# Side-chain choices in a minibinder for a Leptospira YopX domain protein

How does a binder grip a surface made largely of loops, where hydrophobic side chains lie among charges and exposed backbone? Covering nonpolar groups is favorable, but any polar group that loses its water needs a new partner. Here a 69-residue minibinder meets that problem on a YopX protein domain-containing protein from Leptospira.

Target sequence: MVPDMAFTIRFRVWDKQEKEFSQKGFSLTLDGKLLKFGQPISNEDNYIVNSFTGLRDKYDKELFEEDIIEHTVAKGGNLTQHTGIIRYNNEHGAFYIENGPPLLQLFSIRKVGNPYENPILYDLYLKSKS

Starting binder: VIEREYEDENGNIAKIIANKRPESLQIEIYLKIKGRWIAIKITLRRDRRGRLRIRLVIWYNGEAFTFYF

The predicted pose of the binder on its target:
Amino acid sequence: MVPDMAFTIRFRVWDKQEKEFSQKGFSLTLDGKLLKFGQPISNEDNYIVNSFTGLRDKYDKELFEEDIIEHTVAKGGNLTQHTGIIRYNNEHGAFYIENGPPLLQLFSIRKVGNPYENPILYDLYLKSKS
Amino acid sequence: VIEREYEDENGNIAKIIANKRPESLQIEIYLKIKGRWIAIKITLRRDRRGRLRIRLVIWYNGEAFTFYF
């Protein structure tokens, strides 16, 4: 069996007014402009675009920019679960856990949510980091 | 996802988690030896030109080491 591609460029779009990730109709031009059903968007601030990281969690879920994840940390005599949020680090040109290591170095990643669908989870994450 | 775990009579543990995907294979190995955990992650994938690429991540005591082959 021949695999499709080693990496597929993908994104998701959050619609702030409808409070949902939109499933269809969005495209990006080659210079990065967001279109809806091939038309320019008059209210650009209503939409948030998250890039696919190219990685999947341990249950084969795609990991996107700004996903909130759990991952396993081995330290001394303990295996513990830590929570992080995926950010693109411009300085290193790679996806990282916010204030943490590169996403590629993490173990047993599990997607648990994102700030848009899970604002309570995000609030708890923010409190844990302050 | 395939997970297997074995504990010997001395409390040492070996845990293996394998994730096979169409374009890659990822194996995570957790070893608890004499009360200390070590984690090893091996990711095998083919690039666009069909070449096999291997990434090794070793996690020990809060520090990660990454090797590419």
């Amino acid at each position: 069996m021949v695999p499709d591609m080693a990496f597929t460029i993908r994104f998701r779009v959050w619609d702030k007014q409808e409070k949902e990730f939109s499933q269809k109709g969005f495209s990006l031009t080659l210079d990065g402009k967001l279109l809806k059903f091939g038309q320019p968007i008059s209210n650009e601030d209503n939409y948030i675009v998250n890039s696919f990281t190219g990685l999947r969690d341990k249950y084969d879920k795609e990991l996107f920019e700004e996903d909130i994840i759990e991952h396993t940390v081995a330290k001394g005599g303990n295996l513990t679960q830590h929570t992080g949020i995926i950010r693109y680090n411009n300085e290193h040109g790679a996806f990282y856990i916010e204030n943490g290591p590169p996403l590629l170095q993490l173990f047993s990643i599990r997607k648990v949510g994102n700030p848009y669908e899970n604002p309570i989870l995000y609030d708890l994450y923010l409190k844990s980091k302050s | 996802v395939i997970e297997r775990e074995y504990e010997d009579e001395n409390g040492n543990i070996a845990k293996i988690i394998a994730n096979k995907r169409p374009e890659s294979l990822q194996i995570e190995i957790y070893l608890k030896i004499k009360g200390r955990w070590i984690a090893i992650k091996i990711t095998l994938r083919r690039d666009r030109r069909g070449r096999l690429r291997i990434r090794l991540v070793i996690w020990y005591n809060g520090e990660a080491f990454t090797f590419y082959f």

All structures and outcomes here are computed by a structural model, so they are plausible but unconfirmed by experiment. Mutations are always in the binder, and each mutant is built from and compared with the reference, the best design so far.

## Arg48Tyr

What happens when tyrosine replaces this loop arginine?

Result: Predicted binding is unchanged, and the reference stays. Arginine only grazes target Met5, Ala6 and Phe7, and tyrosine is just as loosely engaged with target Pro3, Asp4 and Met5.

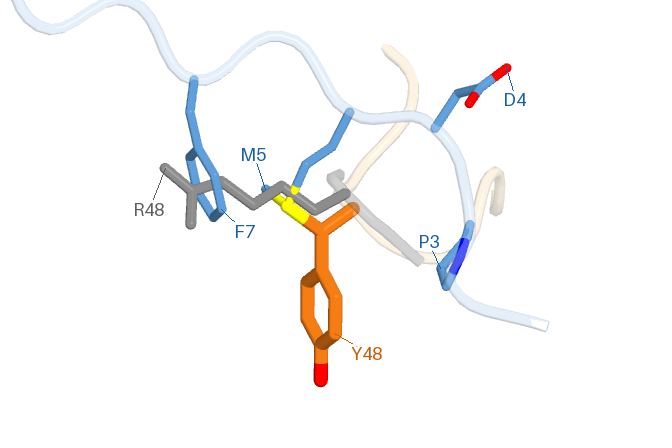
Arg48Tyr near target Pro3, Asp4, Met5 and Phe7, with the old side chain gray, the new one orange and target residues blue. Each close-up shows one of several predicted models, with close polar atoms joined by dashes; some don't hold up in repeat predictions, and the text doesn't count them.

## Tyr30Phe

Does removing this hydroxyl on strand 3 matter?

Result: The mutant is predicted to bind better and becomes the reference. The ring still rests on target Thr72, Leu79 and Phe107 but loses its hydrogen bond to target Ser108. This largely nonpolar patch may prefer a plain ring, though a new salt bridge from binder Glu3 to target Lys58 could contribute.

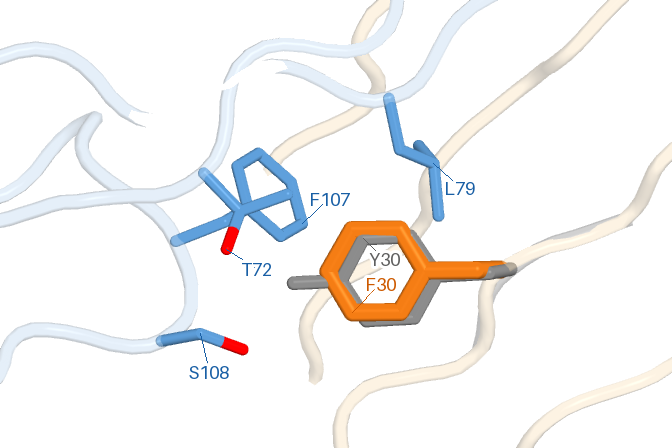
Tyr30Phe with target Thr72, Leu79, Phe107 and Ser108.

## Ser24Tyr

How does a much larger residue fare here on strand 3?

Result: Predicted binding is about the same, so serine stays. Serine has no lasting contact, whereas tyrosine hydrogen-bonds to the backbone of target Arg56, which also gains a salt bridge from binder Glu23. The contacts do not explain the absence of a gain.

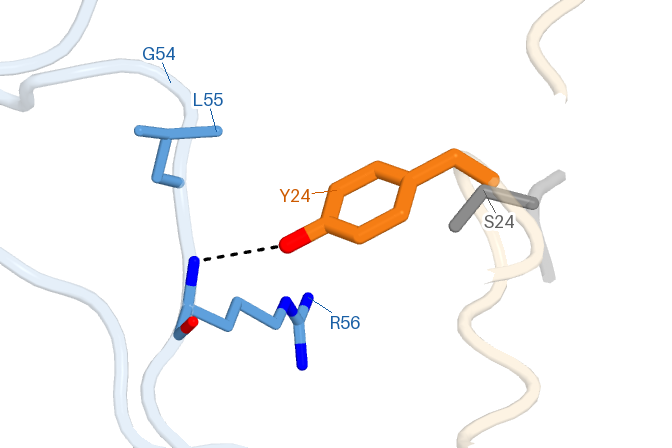
Ser24Tyr with target Gly54, Leu55 and Arg56.

## Lys41Phe

What if a ring replaces this lysine on strand 4?

Result: The predicted loss is large, and lysine stays. It hydrogen-bonds to the backbone of target Leu104 and Leu106 and lies against target Phe107. Phenylalanine cannot donate those bonds, which may be why the mutant cannot be placed reliably on the target.

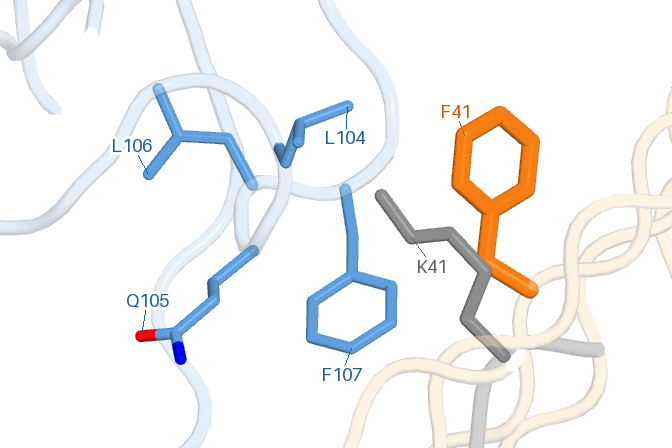
Lys41Phe with target Leu104, Leu106 and Phe107.

## Arg48Met

Does methionine suit this loop position?

Result: No real change is predicted, and arginine remains. A glancing contact with target Asp4 gives way to an equally faint one with target Ala6.

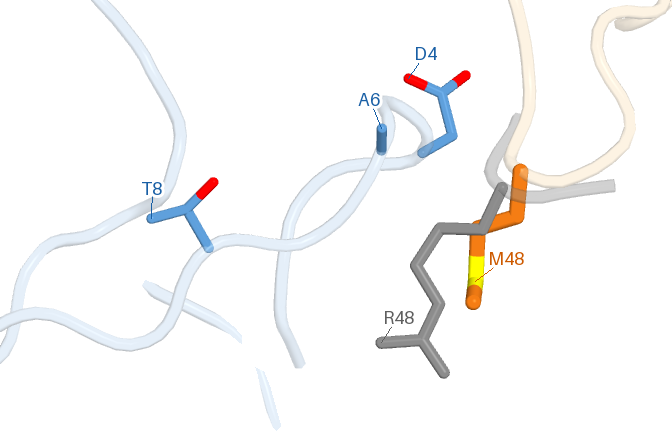
Arg48Met near target Asp4, Ala6 and Thr8.

## Arg48Gln

What about a neutral, polar side chain there?

Result: Predicted binding holds level, leaving the reference as it is. Glutamine brushes target Phe7 instead of Asp4, suggesting that the side chain here matters little.

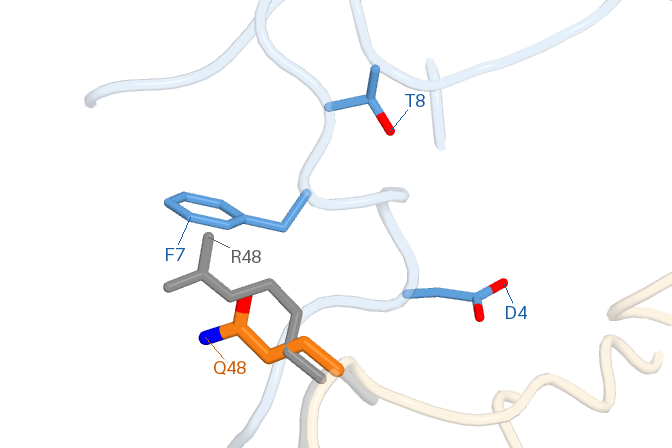
Arg48Gln near target Asp4, Phe7 and Thr8.

## Glu28Ala

What follows from trimming this glutamate on strand 3?

Result: The mutant is predicted to bind far worse and is dropped. Glutamate contacts target Phe107 and hydrogen-bonds to both backbone and side chain of target Ser108. Alanine yields no dependable complex, probably because it lacks that reach and polarity.

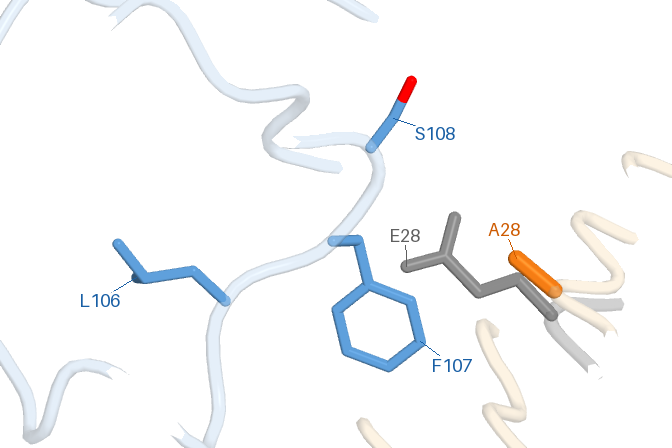
Glu28Ala with target Leu106, Phe107 and Ser108.

## Asn19Trp and Glu28Arg

How does tryptophan on strand 2 combine with a charge reversal on strand 3?

Result: Predicted binding is sharply reduced, and neither mutation is kept. Binder Asn19 only skims target Lys58, while Glu28 accepts hydrogen bonds from target Ser108. The mutant's placement is uncertain. Losing glutamate seems the likelier cause, but the two effects are not separated.

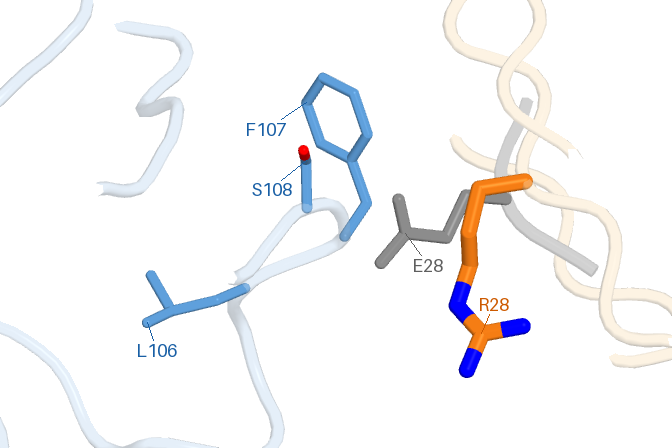
Glu28Arg with target Leu106, Phe107 and Ser108.

## Arg45Tyr

What does tyrosine do at this position on strand 4?

Result: It brings a predicted gain and joins the reference. Arginine has no stable partner, whereas the ring lies against target Asp4, plausibly extending the interface.

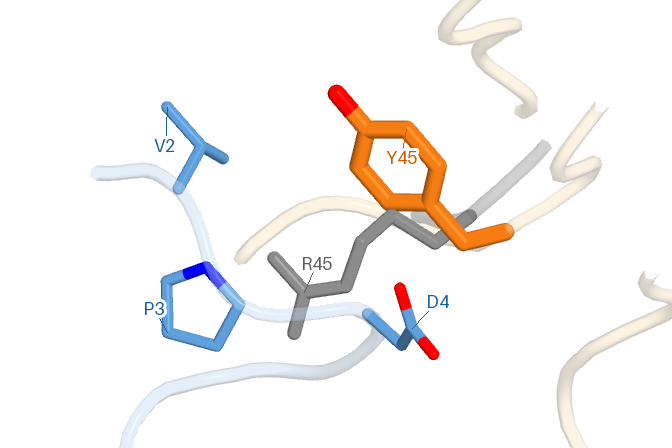
Arg45Tyr with target Val2, Pro3 and Asp4.

## Trp37Leu

How does leucine compare with this tryptophan on strand 4?

Result: It is expected to hurt, so tryptophan stays. Both contact target Ala74, Gly77, Asn78 and Leu79, but leucine loses hydrogen bonds to the backbone of target Gly76 and Gly77. A new bond from binder Lys32 to target Gly77 apparently does not compensate.

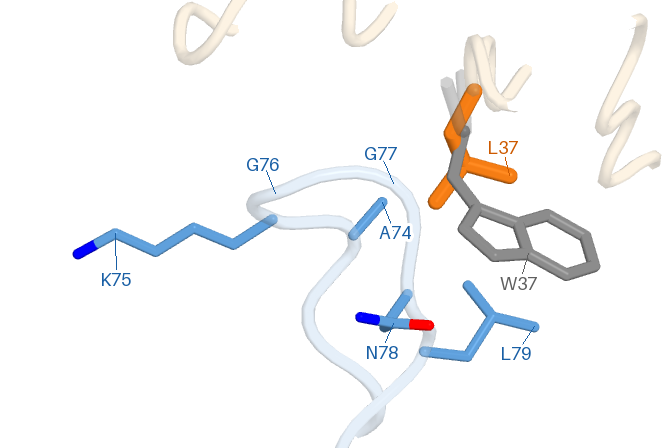
Trp37Leu beside target Ala74 through Leu79.

## Ala39Gln

What if this alanine on strand 4 becomes longer and polar?

Result: Predicted binding is reduced, and alanine is retained. Glutamine keeps the contact with target Phe107 and adds a hydrogen bond to the backbone of target Ala74. However, binder Trp37 loses its backbone pairing with target Gly76, perhaps because the added bulk displaces that loop.

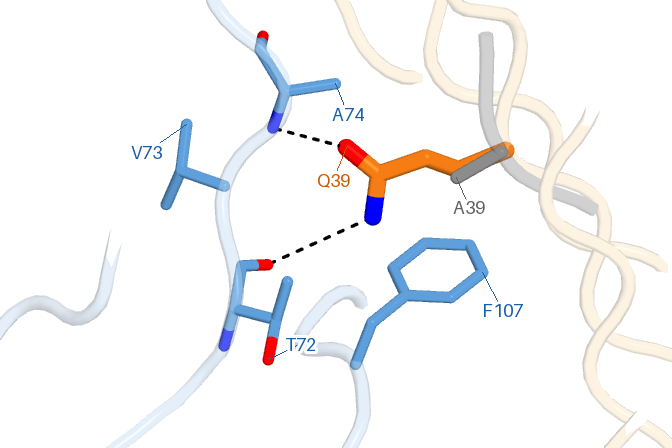
Ala39Gln with target Thr72, Val73, Ala74 and Phe107.

## Tyr45Thr

How does a small, branched residue fare here on strand 4?

Result: The mutant is predicted to bind worse, so tyrosine remains. Threonine loses the contact with target Asp4, supporting the idea that the ring's packing is useful.

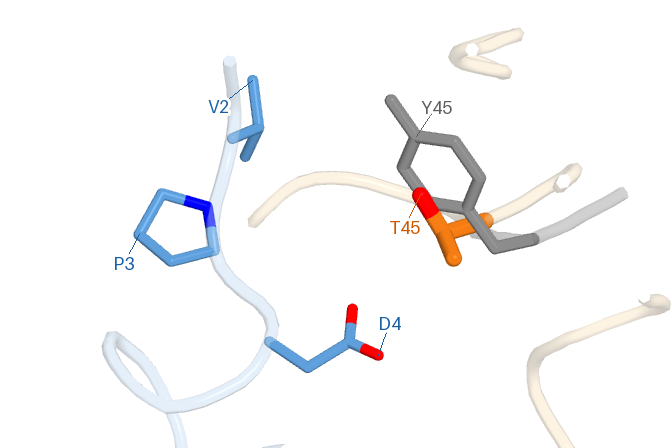
Tyr45Thr with target Val2, Pro3 and Asp4.

## Glu23Asp

Does shortening this acidic loop residue matter?

Result: Predicted binding is essentially unaffected, and glutamate stays. Its contact with target Met5 fades with aspartate, apparently at little cost.

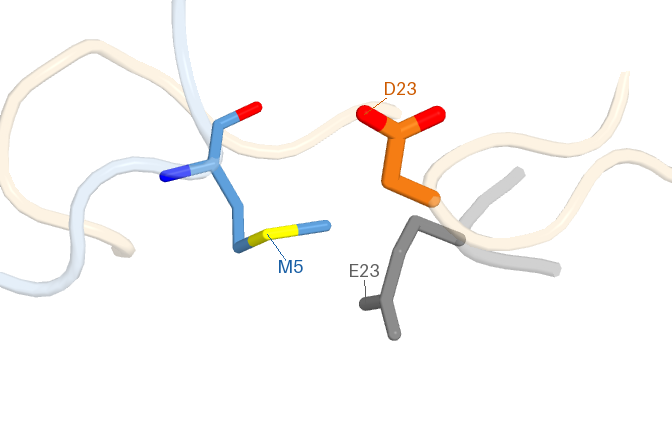
Glu23Asp near target Met5.

## Arg21Phe

What comes of exchanging this charge on strand 2 for a ring?

Result: Predicted binding is improved, making this the reference. Arginine lies against target Arg56, hydrogen-bonds to the backbone of target Asp57 and forms a salt bridge with target Asp60. Phenylalanine packs against all three, and binder Pro22 now meets target Arg56. Packing may outweigh polar bonds that compete with water.

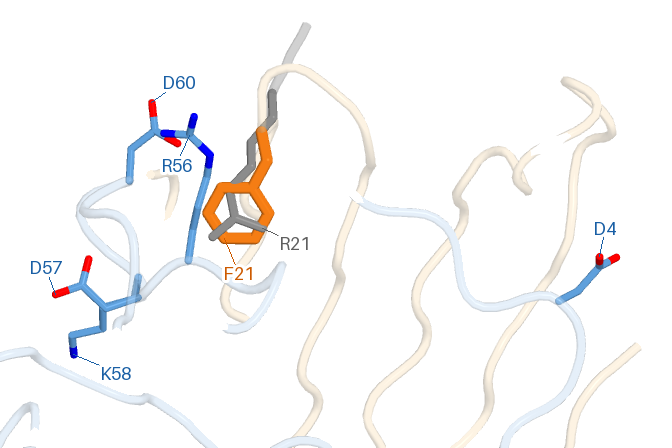
Arg21Phe with target Arg56, Asp57 and Asp60.

## Glu3Tyr and Ala39Val

What do tyrosine on strand 1 and valine on strand 4 do together?

Result: The pair gives a predicted loss and is dropped. Tyrosine forfeits the salt bridge to target Lys58, while valine still touches target Phe107. The binder shifts, gaining contacts at target Met1 and Asp4, while its Phe30 leaves target Thr72 and its Trp37 leaves target Ala74. Either mutation could be responsible.

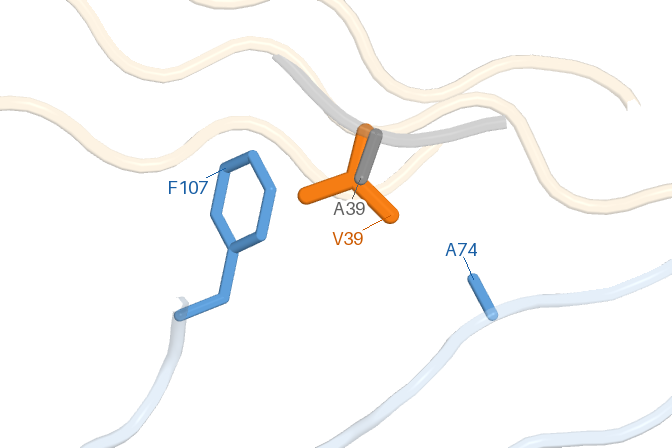
Ala39Val with target Ala74 and Phe107.

## Lys41Phe in the current reference

How does this strand 4 mutation behave with binder Phe21 and Tyr45 present?

Result: It is again predicted to bind far worse, and lysine stays. No reliable complex emerges, consistent with a need for lysine's bonds to the backbone of target Leu104 and Leu106.

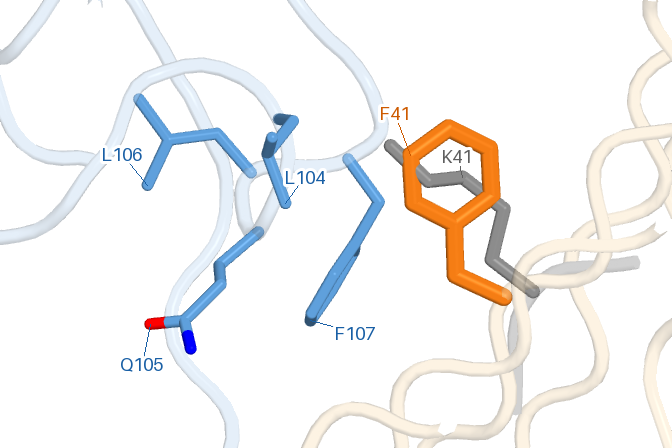
Lys41Phe beside target Leu104 through Phe107.

## Ser24Tyr and Trp59Met

What if tyrosine on strand 3 accompanies methionine on strand 5?

Result: Together they are expected to help, and both enter the reference. Unlike serine, tyrosine contacts target Met5 and Leu55 and hydrogen-bonds to the backbone of target Arg56, which also pairs with binder Glu23. Methionine preserves tryptophan's contacts with target Val73, Ala74 and Phe107. Ser24Tyr alone is neutral in an earlier reference and Trp59Met is untested alone, so the credit belongs to the pair.

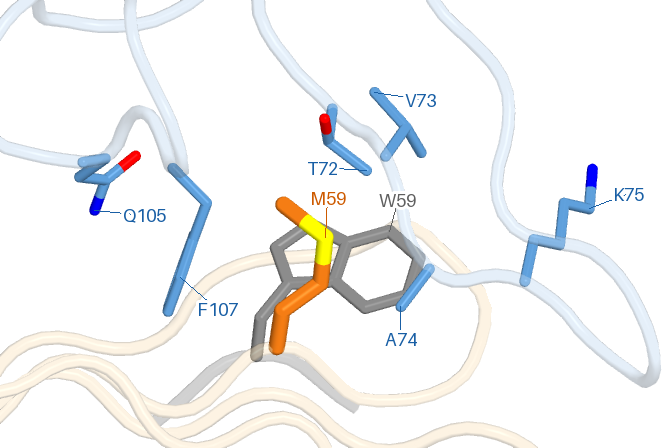
Trp59Met with target Val73, Ala74 and Phe107.

## Phe65Thr

What is the effect of removing this ring on strand 6?

Result: No appreciable difference is predicted, and phenylalanine remains. Either residue makes only marginal contact with target Gln105.

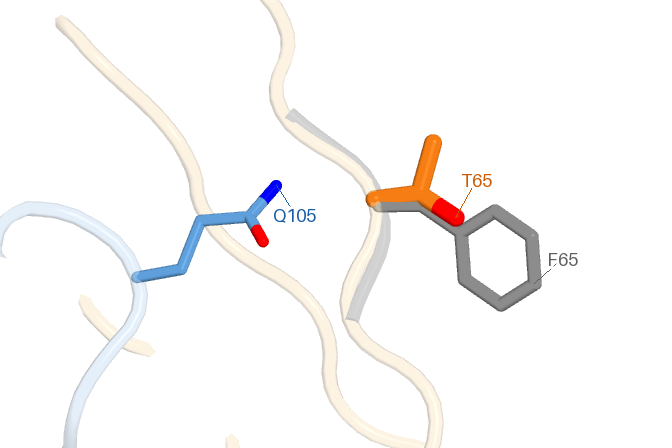
Phe65Thr near target Gln105.

## Arg53Lys

Does the kind of positive charge matter here on strand 5?

Result: Predicted binding is unchanged, so the reference stands. Arginine's salt bridge with target Asp4 dwindles to a faint contact with lysine, suggesting that the bridge contributes little.

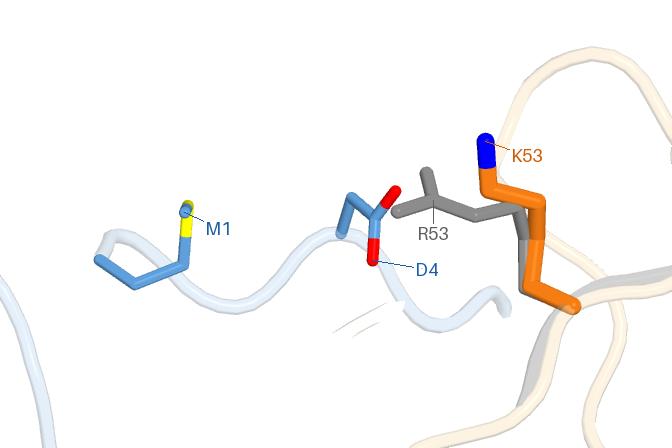
Arg53Lys near target Met1 and Asp4.

## The resulting design

The best design overall carries Arg21Phe, Ser24Tyr, Tyr30Phe, Arg45Tyr and Trp59Met. It is predicted to bind far better than the start, and its interface is modelled with confidence.

Final binder: VIEREYEDENGNIAKIIANKFPEYLQIEIFLKIKGRWIAIKITLYRDRRGRLRIRLVIMYNGEAFTFYF

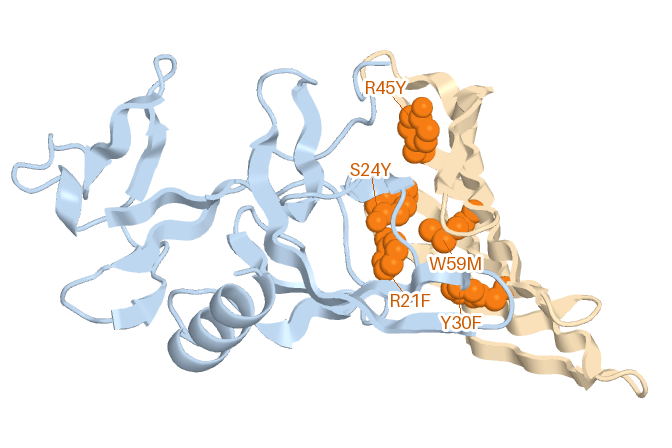
The final complex, with the target pale blue, the binder pale orange and side chains that differ from the start as orange spheres.

## What this target wants from a binder

The predictions favor nonpolar packing around target Phe107, flanked by polar groups that satisfy nearby backbone. Binder Lys41 bonds to target Leu104 and Leu106, and binder Glu28 to target Ser108. Every mutant lacking either shows a large predicted loss. Binder Phe30, Ala39, Val57 and Met59 supply the packing, with phenylalanine preferred to tyrosine at position 30, while binder Trp37 holds the target loop around Gly76.

Farther out, the predictions favor aromatic residues: binder Phe21 against target Arg56 and Asp60, and binder Tyr45 near target Asp4 and Met5. Binder Tyr24 is favored in combination with Met59. Binder positions 23, 48, 53 and 65 tolerate the substitutions tried.

The binder changes to avoid, on these predictions, are removing the hydrogen-bonding groups at 28 or 41, shrinking the aromatic residues at 37 or 45, and probably enlarging the alanine at 39.